# Substitutions in a nanobody against a Moritella DUF3775 protein

The target is a DUF3775 domain-containing protein from Moritella.

Target sequence: MNRQQALQQIITFGEQRDAAVSALAQFGWDPSFEVISVDSHALILVLTKYMSGDIDADDLALWSNFIECRDELDYSDIEGYIYALADPEQMGGISLANIDKMLTVLC

Starting nanobody, numbered sequentially rather than by an antibody scheme: QWQLVESGGGLVQAGGSLRLSCTASGFTISGMVVGWYRQTAGNEREWVAFIFTAGSTSYADSVKGRFTISRDNAKNTVYLQMNSLKPEDTAVYYCAARDLEDDRISWGQGTPVTVSS

The two are predicted to dock like this:
């Protein structure tokens, strides 16, 4: 799994996410890596995985924290959502009702 | 005694279309998040489409542009229009409804879809 493939697993919360996290820990610093945009399409996909029950509230918080920590990822278009999910107390917790409200705005 | 009943499955040739229906009884589908899932033999169930409470929708990449989910609250029914069907769309299709307030999930019994080459 190369760096780009691993980052895509993170962005989509894919089936190989655990392997991607492990692979990214082994890659050295790459100052020439092109920044990957994380936009509302990726956010809608991951929030839908929460609404479907594929991932839980802890998974969403982990996803947002990992996105926030990666210099390769530009999440500026969805910045407010990333901050809310990364610190759920500020949004009143991650719940089906709160995520449905996010999806209403995003879609 | 909440129930969801799927219908509309069957055998269809590749490139064809089917429309699945999911009708709720014992509860009102409005105000709920409703999704369609599918499962092939020996594999985990995967979601394919969702419709959220305000009417926005989300689709799995494998069906985007080919499947359309819609809701008719007057009929207490959610539809999945499946166009340009491929053999890999062959599965048992389930609908599920989630109540936002008490996290209750109601599942249908499933409707089989077979897409022949």
């Amino acid at each position: 799994m190369n760096r780009q493939q691993a980052l895509q697993q993170i962005i989509t919360f894919g089936e190989q996410r655990d392997a991607a996290v492990s692979a990214l820990a082994q890659f050295g610093w790459d100052p020439s890596f092109e920044v990957i945009s994380v936009d509302s399409h990726a956010l809608i996909l991951v929030l839908t995985k929460y609404m479907s029950g594929d991932i839980d509230a802890d998974d969403l918080a982990l996803w947002s924290n990992f996105i926030e920590c990666r210099d390769e990822l530009d999440y500026s278009d969805i910045e407010g959502y990333i901050y809310a999910l990364a610190d759920p107390e500020q949004m009143g917790g991650i719940s089906l009702a709160n995520i449905d409200k996010m999806l209403t705005v995003l879609c | 005694q909440w129930q969801l009943v799927e219908s509309g499955g069957g055998l269809v040739q590749a490139g064809g279309s089917l429309r699945l229906s999911c009708t709720a009884s014992g509860f009102t589908i409005s105000g709920m998040v409703v999704g369609w899932y599918r499962q092939t033999a020996g594999n985990e169930r995967e979601w394919v489409a969702f419709i959220f409470t305000a009417g926005s929708t989300s689709y799995a990449d494998s069906v985007k542009g080919r499947f359309t989910i819609s809701r008719d609250n007057a009929k207490n029914t959610v539809y999945l229009q499946m166009n340009s069907l491929k053999p890999e769309d062959t599965a048992v299709y389930y609908c599920a409804a989630r109540d936002l307030e008490d996290d209750r999930i109601s599942w249908g019994q499933g409707t089989p879809v077979t897409v022949s080459s």

Every structure and binding outcome described here is a computational prediction rather than a measurement.

## F50M, F52N and R98T

In the binder's CDR2, Phe50 rests on target Thr48 and Ser52, and Phe52 on target Thr48, Met51 and Leu103. In CDR3, Arg98 hydrogen-bonds to the target's Met51 backbone and lies against Leu96.

The F50M/F52N/R98T variant is predicted to bind the target far worse than the starting design, which remains the running best. No reliable binding pose emerges. Losing two aromatic rings and a long hydrogen-bond donor could explain this, but their effects cannot be separated.

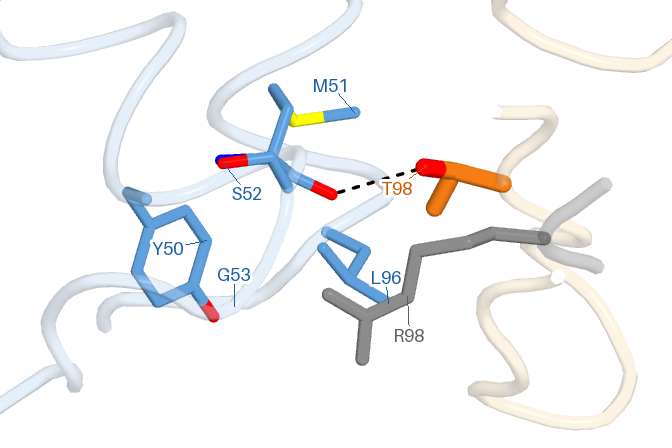
R98T, with the old side chain in gray, the new one in orange, and target Tyr50 to Gly53 and Leu96 in blue. Each close-up shows one of several predicted models, with close polar atoms joined by dashes; only those that persist from model to model count as bonds in the text.

## T53S, A54D and S58V

In CDR2, Thr53 hydrogen-bonds to target Asp100 through both backbone and side chain. Binder Ala54 touches target Thr104, and binder Ser58 hydrogen-bonds to target Thr48.

Should these substitutions be made, recognition of the target is expected to deteriorate sharply. The binder's placement becomes uncertain. Valine lacks serine's hydroxyl, and the new aspartate may repel target Asp100.

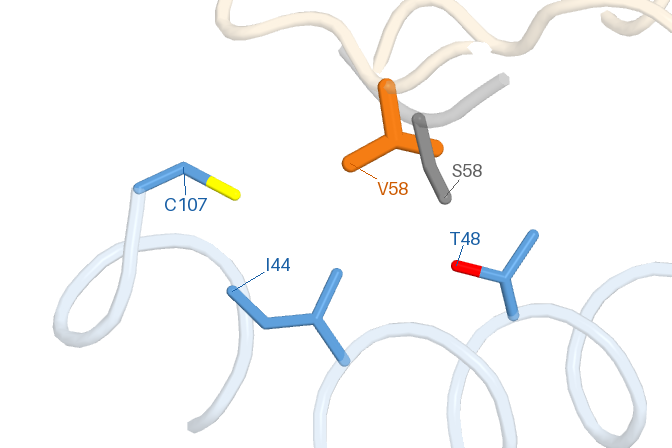
S58V beside target Ile44, Thr48 and Cys107.

## T53V

Here only binder Thr53, the partner of target Asp100, changes.

The modelled interface after T53V is plausibly far less stable, and no dependable pose is found. Valine has nearly the shape of threonine but carries a methyl in place of the hydroxyl, which suggests that the hydrogen bond to the target's carboxylate is what matters.

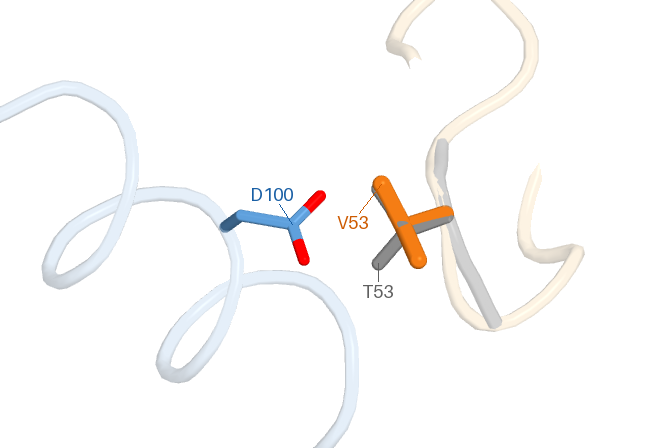
T53V laid onto the earlier design's pose, with target Asp100.

## T53K, T57L and R98M

Binder Thr53 and Arg98 hydrogen-bond to target Asp100 and Met51 respectively, while Thr57 of CDR2 only grazes target Cys107.

Predicted binding after these substitutions is far worse than that of the running best. The new contacts cannot be assigned. Lysine could in principle pair with aspartate, but may be too long to replace threonine, and methionine keeps much of arginine's reach without its hydrogen-bond donors.

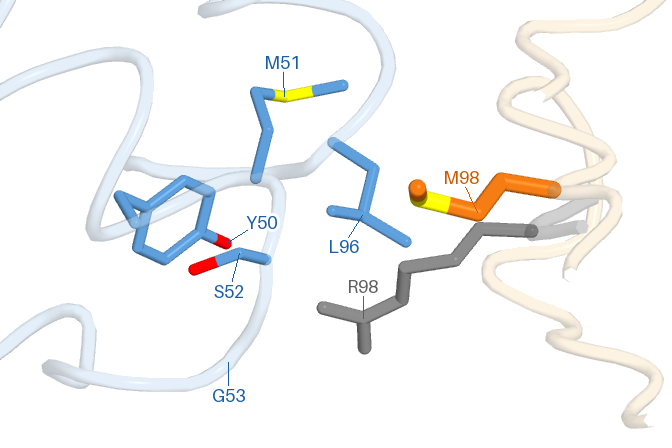
R98M near target Met51 and Leu96.

## F52W, S58R and D99S

Binder Phe52 covers target Thr48, Met51 and Leu103, and binder Ser58 bonds to the same threonine. Asp99 of CDR3 brushes target Leu96.

The F52W/S58R/D99S variant binds the target far worse in the prediction, with no settled orientation. Two larger side chains may crowd the target helix around Thr48.

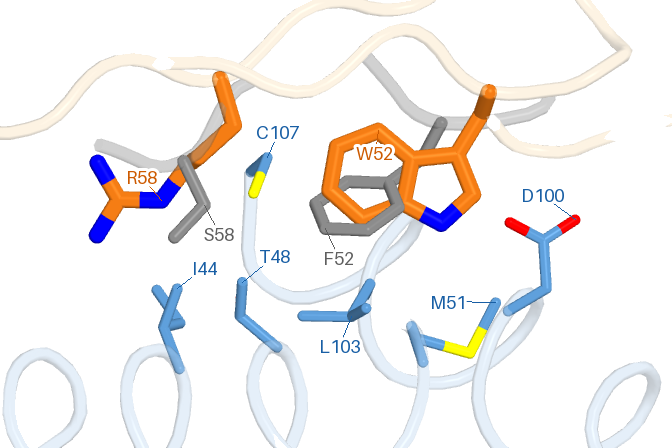
F52W and S58R with target Thr48, Met51 and Leu103.

## A54L, S58G and L100K

Binder Ala54 and Ser58 meet target Thr104 and Thr48 respectively. Leu100 of CDR3 nestles against target Leu96, Ala97 and Asp100.

Should all three be replaced in this way, predicted recognition will deteriorate greatly. No trustworthy complex results. Possible causes are extra bulk at position 54, the missing hydroxyl at 58 and a charge on a partly nonpolar patch at 100.

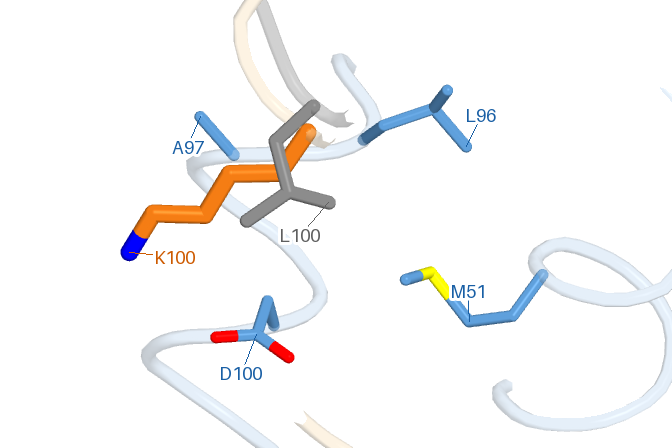
L100K laid onto the earlier design's pose, with target Met51, Leu96, Ala97 and Asp100.

## S56Y, L100Y and D103Y

Ser56 of CDR2 touches target Cys107. Binder Leu100 lies on the patch around target Leu96, which Asp103 of CDR3 just reaches.

The computed interface after these substitutions is plausibly much less stable, and its geometry is unresolved. Tyrosine often serves antibody interfaces well, but these three rings may need more room than the site offers.

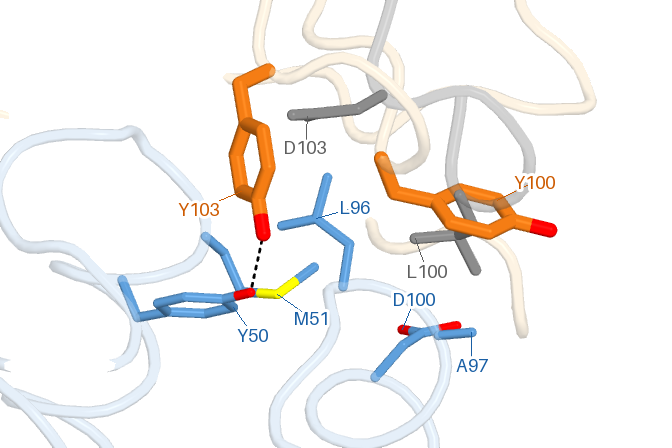
L100Y and D103Y near target Leu96, Ala97 and Asp100.

## S30E, S56G and D102T

Binder Ser56 sits against target Cys107, whereas Ser30 of CDR1 and Asp102 of CDR3 make no lasting contact with the target.

Predicted binding after these substitutions is better than that of the running best, and all three are carried forward. Binder Glu30 and Thr102 make no consistent contact either, and Gly56 only skims target Cys107. However, binder Phe50 now reaches target Met51, and Phe52 reaches target Cys107. Glycine may let CDR2 settle closer, although no substitution can be credited individually.

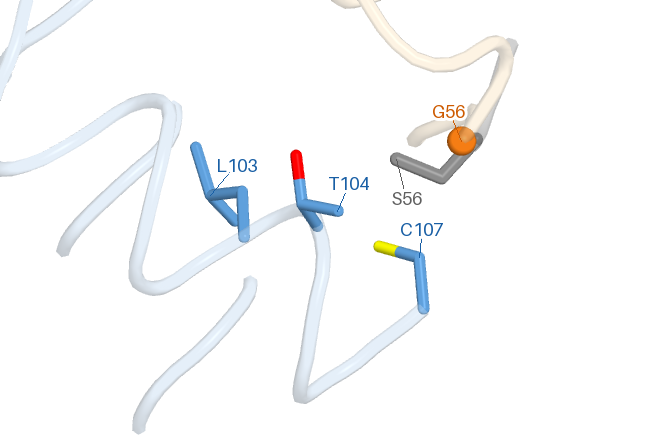
S56G with target Leu103, Thr104 and Cys107.

## V34L

Val34 of CDR1 has no persistent contact with the target.

The V34L variant is predicted to bind the target about as well as the running best, and it is not kept. Leucine likewise stays off the interface, which probably explains why this conservative change matters little.

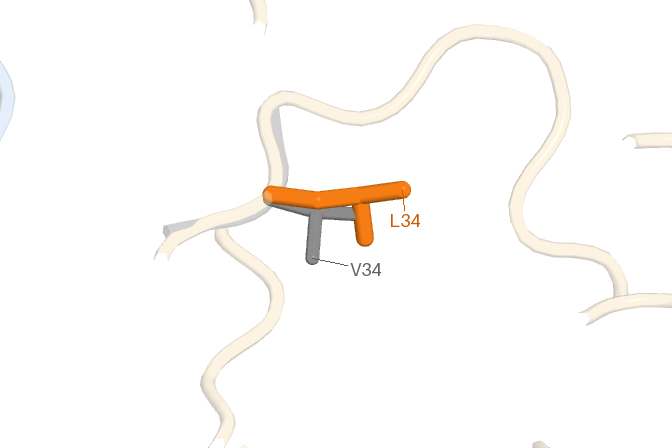
V34L, with no target residue close enough to draw.

## A54L, L100Y and D103M

In the running best, Ala54 touches target Thr104, while binder Leu100 and Asp103 both press against target Leu96.

Should these substitutions be made, recognition is expected to deteriorate severely. The binder cannot be placed with confidence. A54L and L100Y each appear in an earlier unfavorable variant, consistent with limited space, but neither is tested alone.

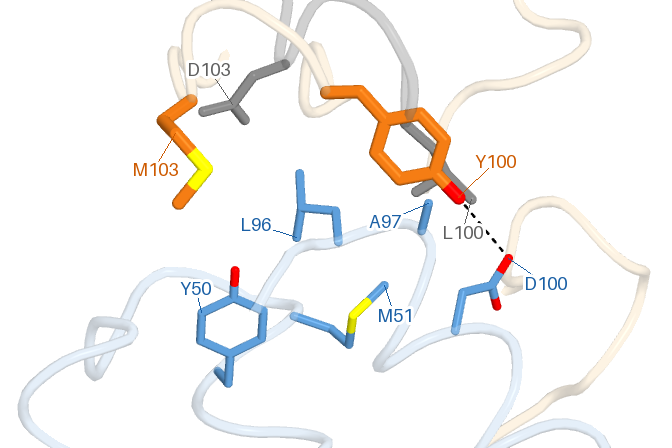
L100Y and D103M near target Leu96, Ala97 and Asp100.

## D99E

Binder Asp99, between Arg98 and Leu100, makes only glancing contact with target Leu96.

The modelled interface after D99E is plausibly more stable, and this variant becomes the running best. Glutamate keeps the charge and adds a methylene, yet has no regular contact with the target. The contacts do not explain the gain.

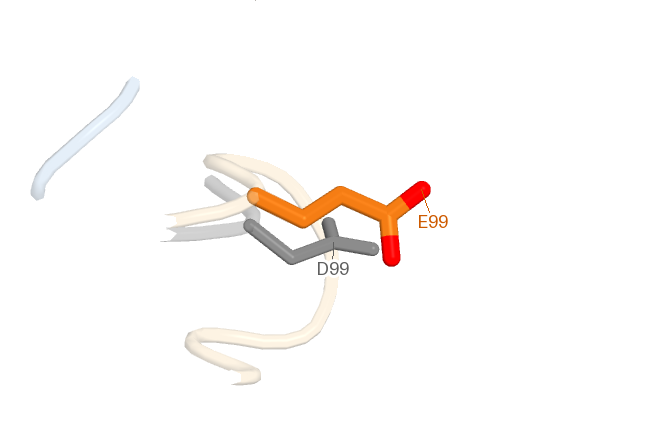
D99E, with no target residue near enough to show.

## F50V, T53R and R98W

Binder Phe50 now spans target Thr48, Met51 and Ser52, while binder Thr53 and Arg98 keep their hydrogen bonds to target Asp100 and Met51.

Computed binding after these substitutions is far worse than that of the running best, and no clear pose remains. Valine probably covers less of the helix, and neither bulky replacement is likely to reproduce the original hydrogen-bond geometry.

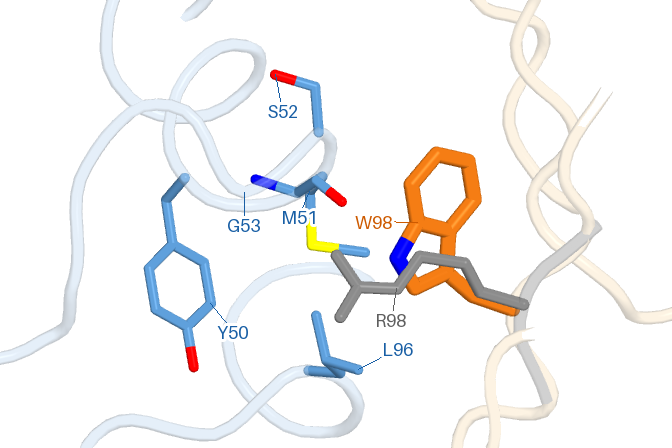
R98W near target Met51 and Leu96.

## V33Y, F50Y and T53I

Val33 of CDR1 joins binder Phe50 on target Met51, and binder Thr53 holds target Asp100.

The V33Y/F50Y/T53I variant is predicted to bind the target far worse, leaving its contacts undefined. Isoleucine, like valine, removes the hydroxyl at position 53. That may suffice, so little can be concluded about the tyrosines.

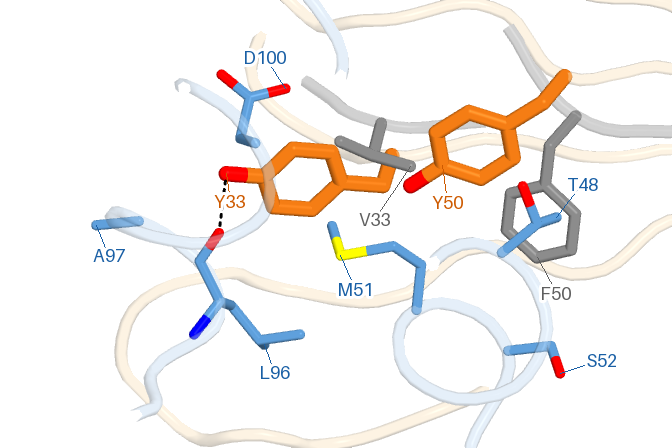
F50Y and V33Y with target Thr48, Met51, Ser52 and Leu96.

## S58T

Binder Ser58 both touches and hydrogen-bonds to target Thr48.

Should S58T be made, predicted recognition will deteriorate sharply. The new threonine still touches target Thr48 but loses the hydrogen bond, despite having a hydroxyl. Framework Trp47 also loses its packing against target Leu45 and Ser52 and its hydrogen bond to target Asp54. The added methyl may turn the hydroxyl away and shift this edge of the interface.

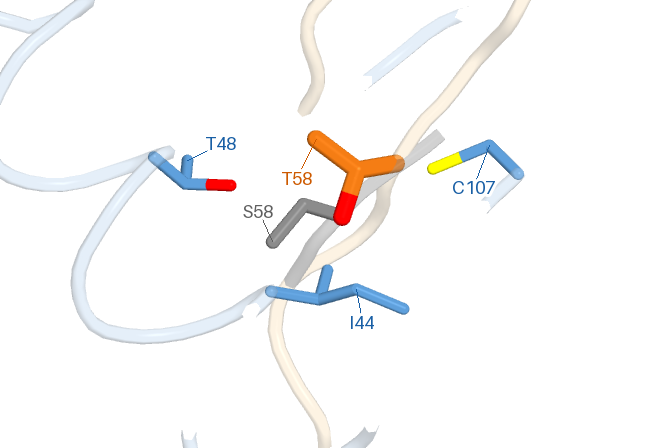
S58T beside target Ile44, Thr48 and Cys107.

## V33K, F52A and T53R

Binder Val33 touches target Met51, and binder Phe52 bridges target Thr48, Met51, Leu103 and Cys107. Its neighbor Thr53 bonds to target Asp100.

The predicted interface after these substitutions is plausibly far less stable, with no convincing arrangement of the chains. Besides losing the threonine, the variant removes a ring and adds a charge near target Met51, both probably poor matches for a nonpolar surface.

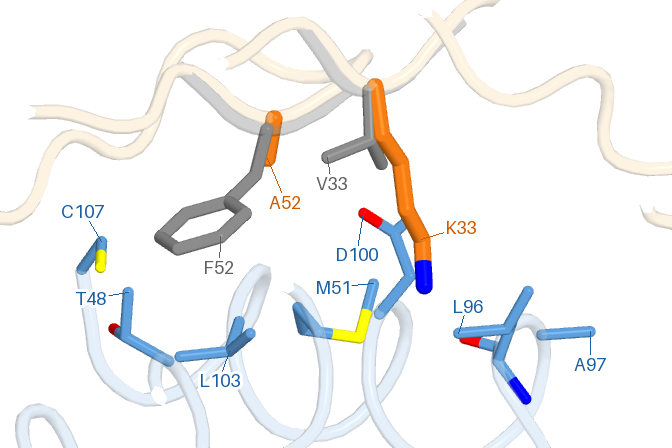
V33K and F52A laid onto the earlier design's pose, with target Thr48, Met51, Leu103 and Cys107.

## F52L, T53I and T57V

Binder Phe52 covers the patch around target Met51 and Leu103. In the same loop, Thr53 pairs with target Asp100, and Thr57 scarcely reaches target Cys107.

Expected binding after these substitutions is far worse than that of the running best. The pose is indeterminate. Loss of the Thr53 hydroxyl is again a likely cause, obscuring any effect of the other two changes.

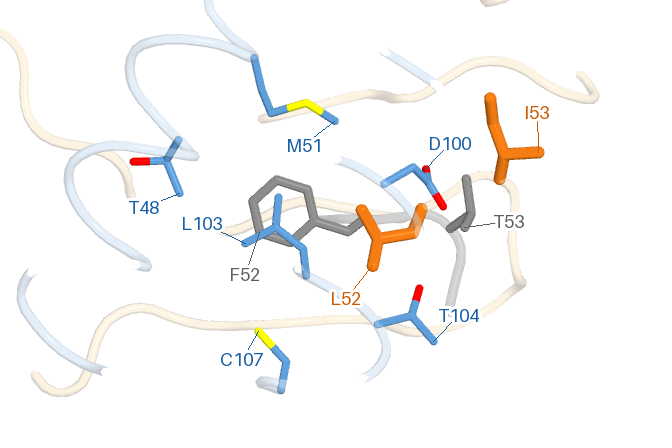
F52L and T53I with target Met51, Asp100, Leu103 and Cys107.

## R98V

Only binder Arg98 changes, the residue that lies along target Leu96 and hydrogen-bonds to the target's Met51 backbone.

The R98V variant is predicted to bind the target far worse, and it adopts no well-defined pose. Valine is short and has no side-chain donor, so arginine's reach, its hydrogen bond or both appear important.

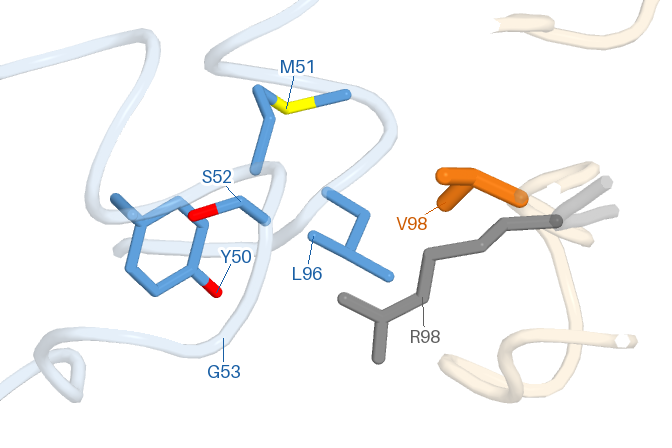
R98V near target Met51 and Leu96.

## F52P, S58N and R98Q

Binder Phe52 leans on target Thr48 and Met51, among others, and binder Ser58 and Arg98 hydrogen-bond to those same two residues.

Should these substitutions be made, modelled recognition will deteriorate greatly. No new contacts can be read reliably. Proline removes the aromatic surface and may distort CDR2, while the two amides, though polar, may be the wrong length to restore the bonds.

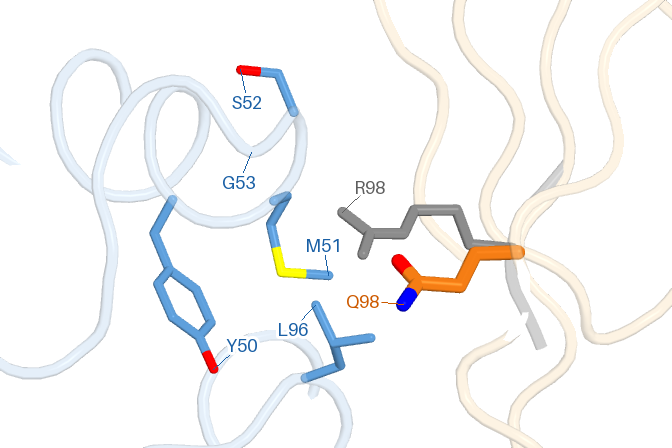
R98Q laid onto the earlier design's pose, with target Met51 and Leu96.

## The resulting design and what the target wants

The best design overall carries S30E, S56G, D99E and D102T. It has a confidently modelled interface and is predicted to bind far better than the starting nanobody.

Final sequence: QWQLVESGGGLVQAGGSLRLSCTASGFTIEGMVVGWYRQTAGNEREWVAFIFTAGGTSYADSVKGRFTISRDNAKNTVYLQMNSLKPEDTAVYYCAARELETDRISWGQGTPVTVSS

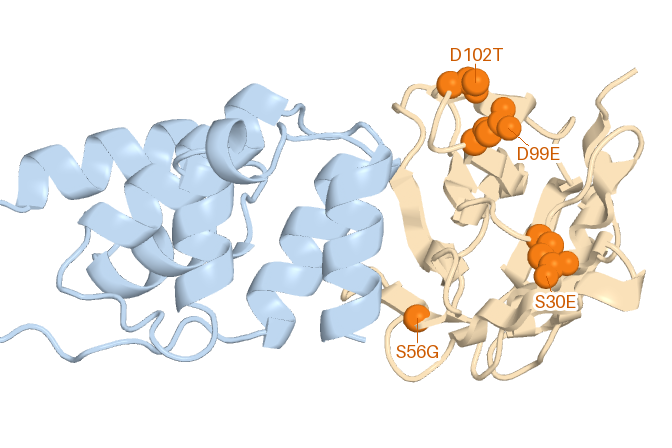
The final complex, with the target in pale blue, the binder in pale orange and the substituted side chains as orange spheres.

On this largely helical site, the predictions favor nonpolar packing framed by precisely placed hydrogen bonds. The single substitutions give the clearest guidance: keep the hydroxyl of binder Thr53 for target Asp100, the small Ser58 for target Thr48, and the long donor Arg98 for the target's Met51 backbone.

The favored designs also retain the binder's aromatic Phe50 and Phe52 and compact Val33 around target Met51, small Ala54 against target Thr104, and aliphatic Leu100 beside target Leu96, although these positions are varied only in combination. Framework Tyr37 and Trp47, never varied, add hydrogen bonds to the target's Ser52 backbone and to Asp54.

The predictions disfavor replacing the binder's Thr53, Ser58 or Arg98, even with a near match such as T53V or S58T, and give no support for adding bulk or charge at close contacts. The predicted gains come from changes at or beyond the rim that leave the central residues intact.